# Reading a minibinder's interface with DinB

Our target was the damage-inducible protein DinB from Ignavibacteriota, or possibly one domain of it: MLNEPDNTDALLQHLKWADAEVWKKVLALNAPEKDERITKLLYHLHQVQYAFYFLWSGLPVEIAKPESFTNLNSIAKWGFDYQNKLDEFLQSNKADEKEKLIDIPWSKFLERKTGKKVVTATLRETMFQVALHSTYHRGQINTRLRELGGEPPSVDFIIWIWLNKPNADWSYLFQP

We started from this 71-residue minibinder: SYEELVKELGSKDVILMVEVFFGDQEDTTDPDPIEFYYYALKYLEESGSKSSDTLYAIRHARKALNNYYSR

A model of the two together, with the target as the first chain:
Amino acid sequence: MLNEPDNTDALLQHLKWADAEVWKKVLALNAPEKDERITKLLYHLHQVQYAFYFLWSGLPVEIAKPESFTNLNSIAKWGFDYQNKLDEFLQSNKADEKEKLIDIPWSKFLERKTGKKVVTATLRETMFQVALHSTYHRGQINTRLRELGGEPPSVDFIIWIWLNKPNADWSYLFQP
Amino acid sequence: SYEELVKELGSKDVILMVEVFFGDQEDTTDPDPIEFYYYALKYLEESGSKSSDTLYAIRHARKALNNYYSR
């Protein structure tokens, strides 16, 4: 117990590994940049990850627009850079304040839709949201990967545990 | 009302809602996001801002509204 990492830490470390594994398979496809659906899903995956990073850090939310990426590989490098941003935040004193409330503006939409007051989530709960939302979209990406003739990676959380929690492997992005 | 919500949120939060929360909702058939898109579009257009964030959010909202009303 005392030496175990927090559950949110484990979820976010798995996220880094799983993202790297999915991108590896995407970039191994024949002409993956021609598929608008997989490109859009990969962009949105990191779009949400970055949005929460900025919210957690108390920084202005300034997310790169899809048009700023010259090709699919540049979106993959943006995803690689996310893991550095995530590590930076997780090592900061702000990450220790797990019960701090995080104001998310789109929660007010739910109030208007349902007529019920919403509860403000904690940092801990929004970390769960990032991990769960990323897993949801990786499922969509993996389905599309198979439709395009690729083989999606096995990135279930339990597989990461059984493999002794490997580090993310982005080395394929930096091959000559 | 969603009109009141849009005014309460202001430009930055409206842009974030369109881009992030509704980022995968271009083809939504749910009338609640559609009503939000409608008022967000009007609000952002009336702002007169030509920032890349505003223009992208306007384009996204227009696409969602066009998809909804063309069916």

Consider the site first. The target offered a hydrophobic patch around P105, W106 and F109, with V48, A51, V61 and I63 nearby and the basic residues K40, K65, K108, R112 and K113 around it. The binder met this surface with four helices and a loop.

No experiment stood behind what follows: the structures were computed, and every binding outcome was inferred from them. Each variant was built on the running best, initially the starting design, and compared with it.

## Helix 4 and the loop

We began with R59K, and predicted binding remained about the same. In helix 4, the binder's arginine had formed a salt bridge with the target's E67, whereas lysine found no steady partner. That bridge apparently contributed little, and the edit was set aside.

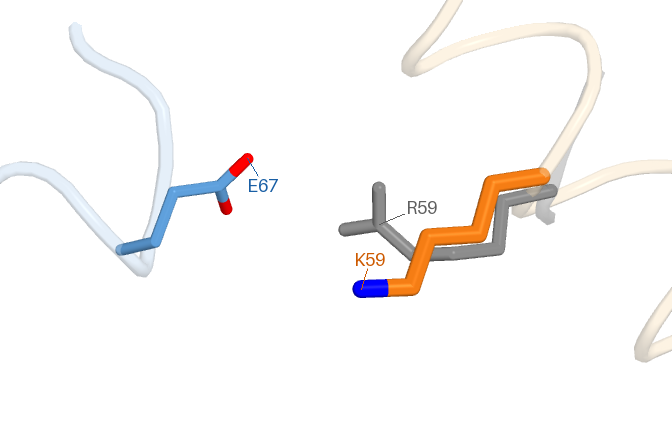
R59K beside the target's E67, with the old side chain in gray, the new one in orange and the target in blue. The close-ups each come from a single predicted structure, whose polar contacts are dashed; a bond that most other predictions lack is treated as absent in the text.

Adding E26K was expected to make binding weaker. This loop glutamate had paired with the target's K40, and the edit put a positive charge beside that lysine instead. Attraction had presumably become repulsion.

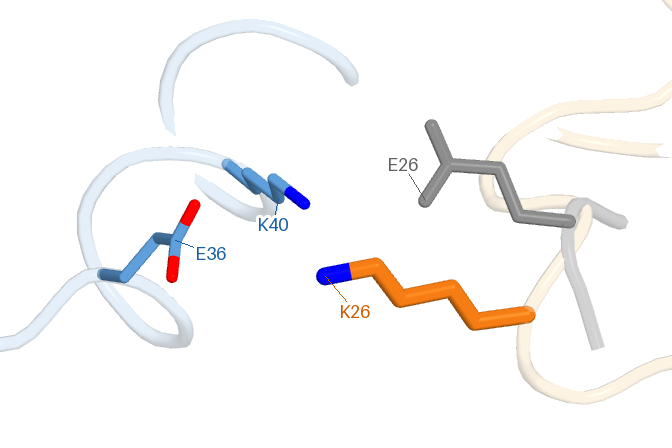
E26K with the target's E36 and K40.

Against the running best, Y56H+R59N roughly tied on predicted affinity. Histidine kept the tyrosine's packing against the target's K65 and P66 and added a hydrogen bond to its E67. The binder lost the salt bridges from R59 to target E67 and from E19 to target K65, at no evident net cost. We stayed with the starting design.

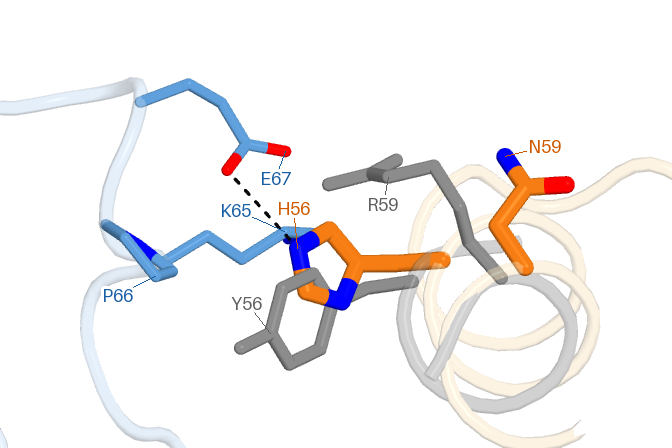
Y56H+R59N with the target's K65, P66 and E67.

Modelled engagement of the target by L9S+E26Q+D30E waned sharply. In helix 1, the binder's L9 had only grazed the target, while its E26 and D30 had paired with target K40 and K113. The variant could not be placed reliably, so there were no new contacts to tell us which edit mattered.

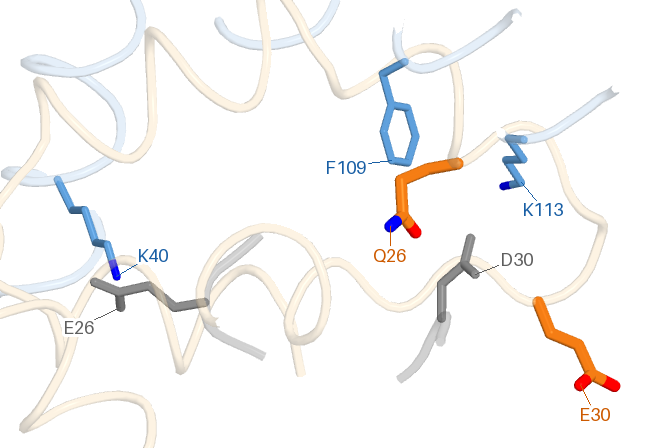
E26Q+D30E, laid onto the earlier design's pose, with the target's K40, F109 and K113.

Under L9Y+D30L+F36Y, predicted affinity went far down, and again the binding pose was uncertain. Leucine removed the charge that had paired with the target's K113, while F36Y added a hydroxyl to a helix 3 ring that had rested on target F109. Either might have hurt, as might the extra bulk at binder position 9.

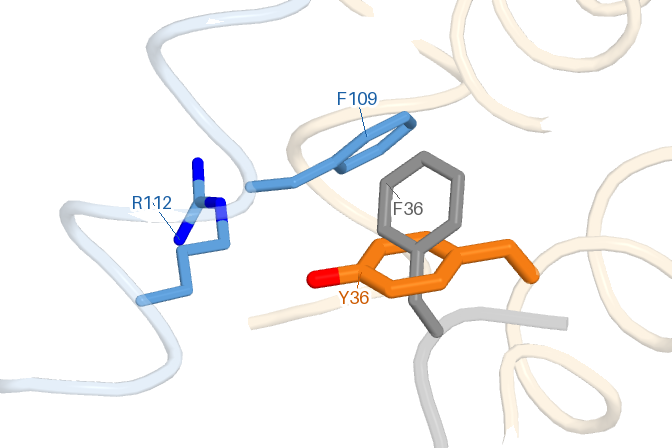
F36Y with the target's F109 and R112.

## Around the target's I63, K65 and H44

Next came E19Q; relative to the running best, computed binding was essentially unchanged. This helix 2 residue kept its backbone hydrogen bond to the target's Q47 and exchanged a salt bridge with target K65 for a hydrogen bond to the backbone of target I63. The charge seemed dispensable, though the edit was not kept.

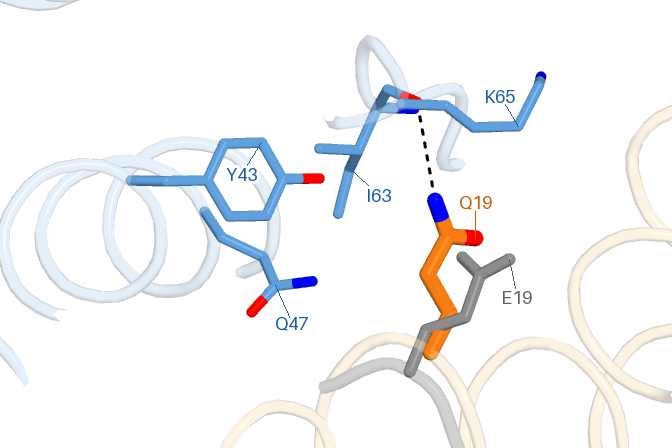
E19Q with the target's Y43, Q47, I63 and K65.

Adding E19M+S52E was predicted to make binding tighter. Methionine gave up the glutamate's polar contacts and settled against the target's I63, which the binder's L16 now reached too. In helix 4, E52 lay against target K65, where serine had made no lasting contact. Each side chain plausibly suited its neighbour, although their contributions could not be separated. This became the running best.

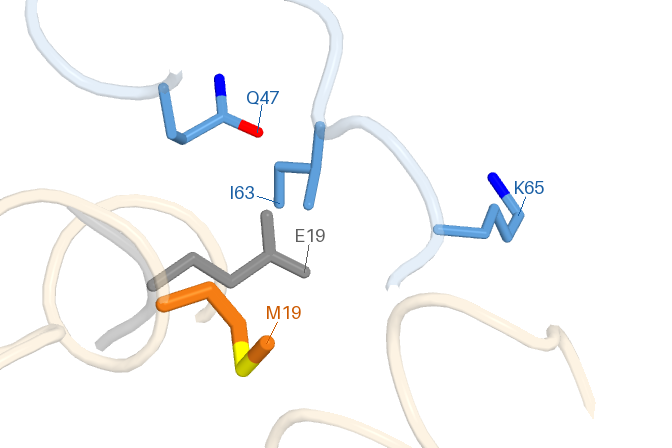
E19M with the target's Q47, I63 and K65.

Against that design, the D24S variant lost on predicted affinity. The loop aspartate had touched the target's H44 and H137, but serine reached only H44. Shorter reach, the missing charge or both probably accounted for the decline.

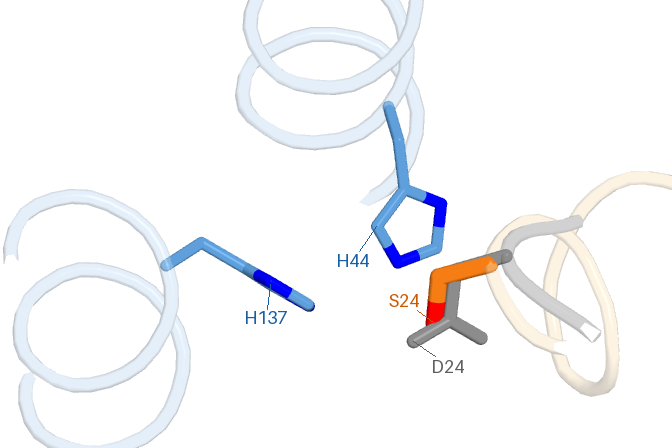
D24S with the target's H44 and H137.

## The helices facing the target's P66 and hydrophobic patch

Predicted engagement by P33L+Y56F+N67R intensified, and all three edits were carried forward. Leucine took over the proline's contact with target F109. Phenylalanine stayed on target P66 but gave up the tyrosine's contacts with target K65 and E67. The binder's R67, replacing an unengaged asparagine, came near target K40, hardly an obvious advantage.

The pose also shifted, bringing binder L9, V14 and M17 against target K108, P105 and A51, respectively, while binder L16 left target V61 and W106. Repacking may have produced the gain, but no single edit could claim it.

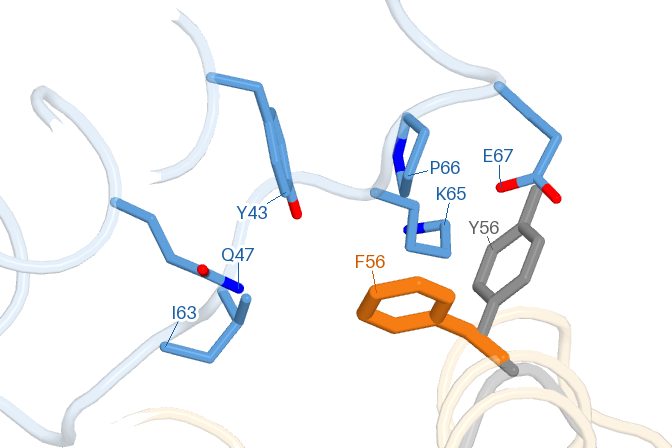
Y56F with target residues including K65, P66 and E67.

Under M17L+E52S+F56Y, computed affinity held about steady, and the running best stood. Leucine kept the methionine's contact with target W106 and traded target A51 and I63 for V61. Serine largely let go of target K65, while the restored tyrosine regained it. These changes may have been individually mild, or may have cancelled out.

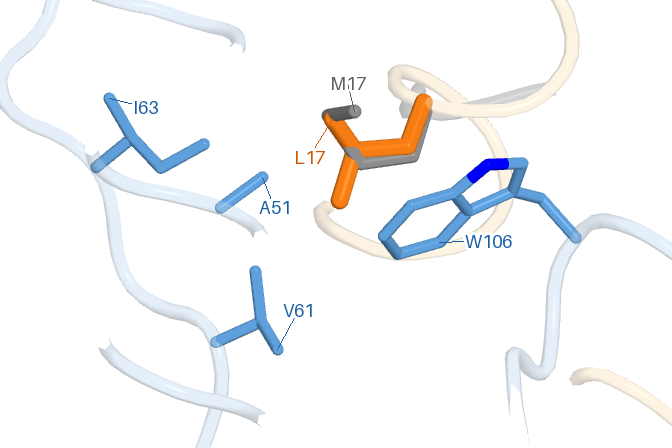
M17L with the target's A51, V61, I63 and W106.

We then came to V14K+D32F+F56Q, and predicted binding deteriorated greatly. The binder's K14 still met target P105, but brought a charge to a nonpolar contact. Its F32 still met target K113, but without a complementary charge, and its Q56 left target P66. The bridge from binder E26 to target K40 also disappeared, leaving several plausible causes.

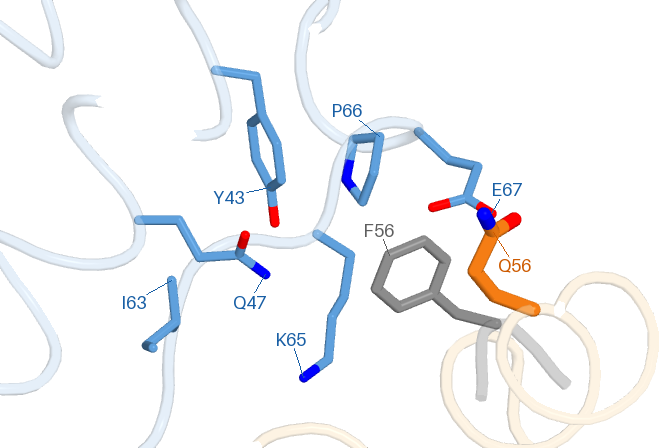
F56Q with target residues including K65, P66 and E67.

Adding S1D+Y2V+D13I was expected to weaken binding. The binder's first residue kept its backbone hydrogen bond to target R112, but valine lost the tyrosine's packing on target F109 and R112. As the pose shifted, binder position 13 moved from target V61 to P105. The missing aromatic ring was a reasonable suspect, though it was not tested alone.

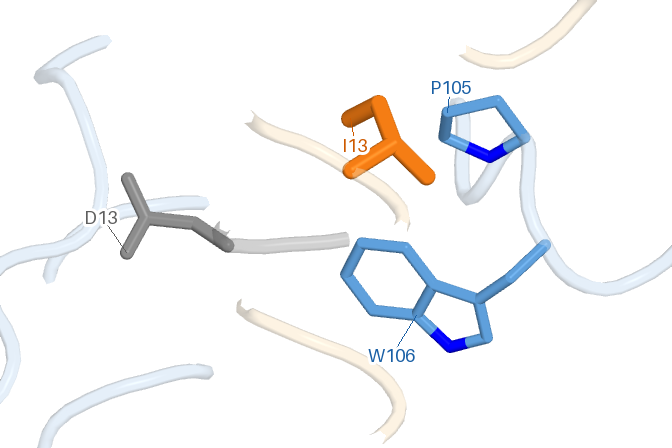
D13I with the target's P105 and W106, the old binder laid onto the new pose.

## The loop and its flanking helices

Against the running best, Q25K lost on modelled affinity. The loop glutamine had rested on the target's L41, whereas lysine merely brushed its H44, and binder F22 came away from target W106. Besides the lost packing, another positive charge probably suited this basic neighbourhood poorly.

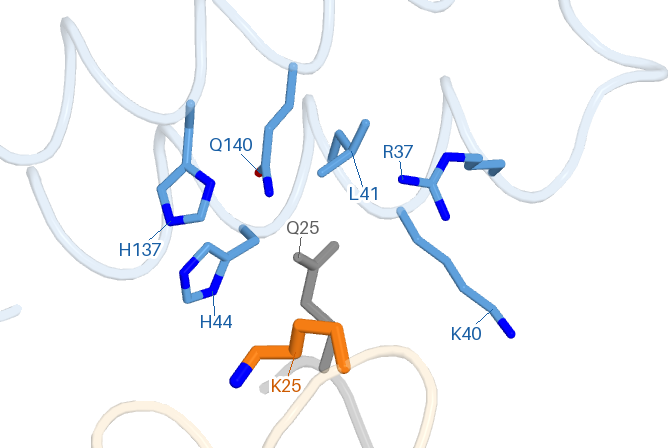
Q25K with target residues including R37, K40, L41 and H44.

Engagement by M17K+D32S fell steeply in the prediction. Methionine had nestled among the target's A51, I63 and W106. Lysine stayed in that region and even hydrogen-bonded to the backbone of target V61, but that probably could not repay the cost of placing a charge among hydrophobic groups. Serine also removed a negative charge beside target K113, so the blame may have been shared.

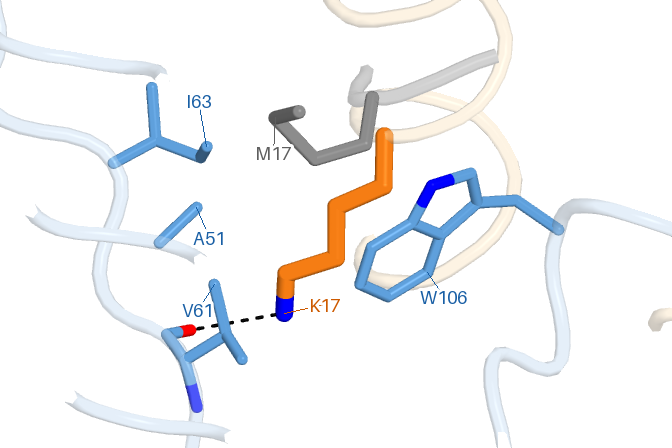
M17K with the target's A51, V61, I63 and W106.

Under D30L+D32P, predicted affinity dropped a long way. Leucine abolished the salt bridge with target K113, and proline still touched that lysine but offered no charge. Elsewhere, binder E26 lost its bridge to target K40. Stripping acids from this region likely hurt, and proline may also have disturbed helix 3.

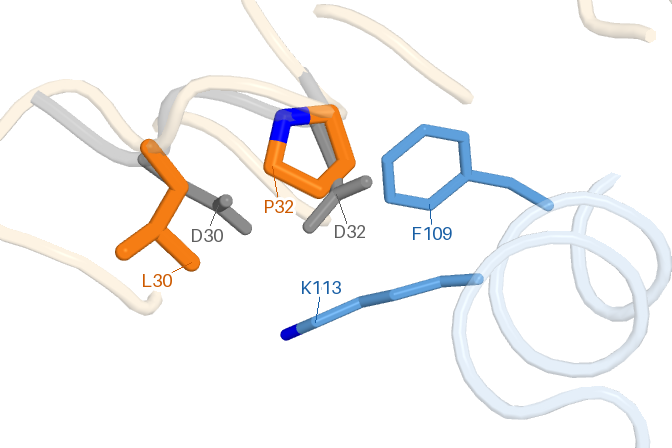
D30L+D32P with the target's F109 and K113.

With Q25F+L33R+F56N, computed binding deteriorated severely. The binder's F25 lost the contact with target L41, its N56 lost target P66, and neither found a stable replacement. Arginine remained on target F109 but brought positive charge toward a basic rim. Those changes, along with the broken bridge from binder E26 to target K40, could all have contributed.

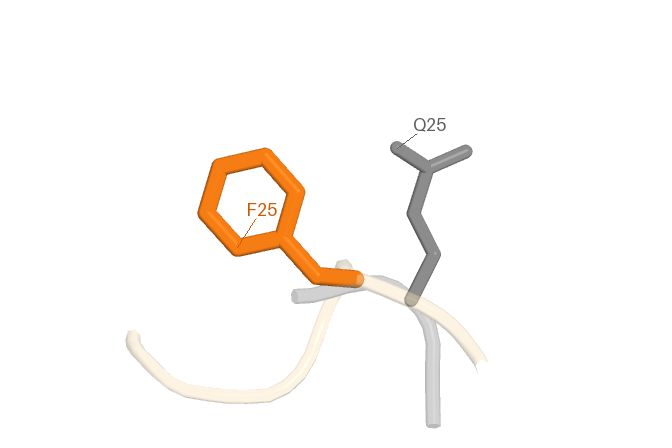
Q25F, the old binder laid onto the new pose, with no target residue near enough to be drawn.

## Around the target's P105, F109 and H44

Adding D13N was predicted to tighten binding, and this variant became the running best. At helix 2, aspartate had touched target V61; asparagine met target P105 in a shifted pose. Binder Y2 gained a hydrogen bond to the backbone of target K113, and binder L9 and L16 reached target P105 and V61. Some contacts lapsed, including a bridge from binder E8 to target K108. A neutral side chain perhaps sat more comfortably on this nonpolar surface, although the neutral isoleucine had not rescued the earlier variant that contained it.

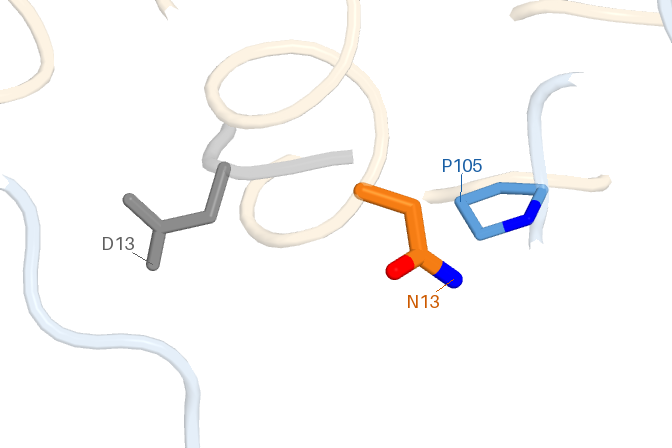
D13N with the target's P105, the old binder laid onto the new pose.

Against the running best, L5A+D24K lost heavily on predicted affinity. In helix 1, leucine had spanned the target's K108, F109 and R112, while alanine reached only R112. Lysine added target L41 and H137 to the aspartate's contact with H44, but reversed a charge facing a basic region. Lost packing and unfavourable charge were both plausible explanations.

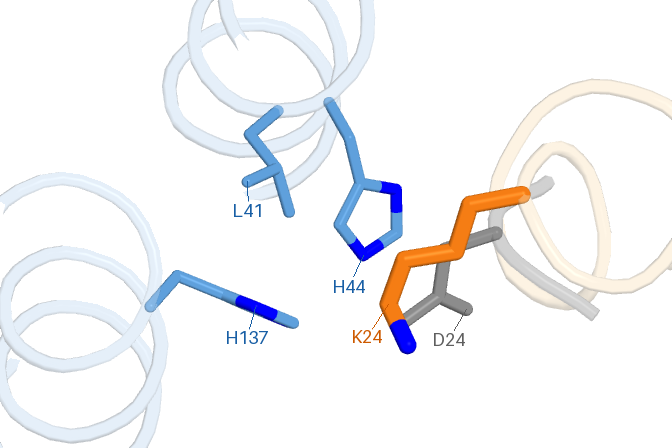
D24K with the target's L41, H44 and H137.

## The whole interface

The overall best carried D13N+E19M+P33L+S52E+Y56F+N67R. Its interface was modelled with confidence, and it was predicted to bind far better than the starting design.

Its sequence was: SYEELVKELGSKNVILMVMVFFGDQEDTTDPDLIEFYYYALKYLEESGSKSEDTLFAIRHARKALNRYYSR

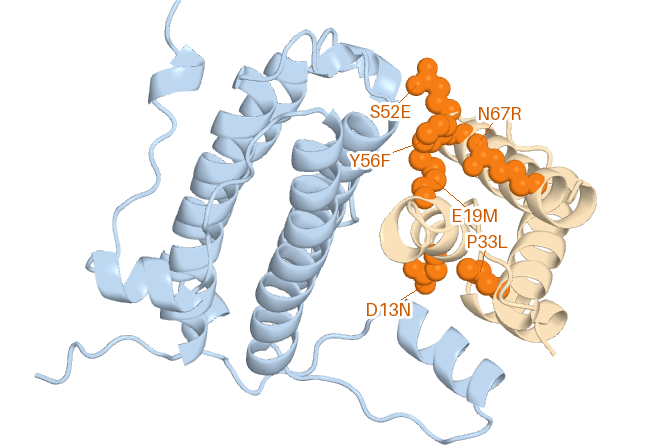
The final complex, with the target in pale blue, the binder in pale orange and side chains that differ from the start as orange spheres.

So what did this target want? The predictions favored hydrophobic cover for its P105, W106 and F109, supplied by the binder's Y2, L5, L9, M17, F21, F22, L33 and F36. Beside that, they favored nonpolar binder residues M19 and V20 against target I63, a neutral asparagine at binder position 13, and a ring at binder position 56 against target P66. Many of these preferences rested on contacts or combined edits rather than isolated tests.

Around the rim, the predictions favored acidic binder residues: D24 by target H44, E26 by target K40, and D30 and D32 by target K113, with E52 and D53 facing target K65. The binder's salt bridges from positions 19 and 59 appeared expendable. The things to avoid were lysine at binder positions 24 to 26 and, less certainly, positive charges at its hydrophobic contacts or smaller side chains in place of its Y2 and L5.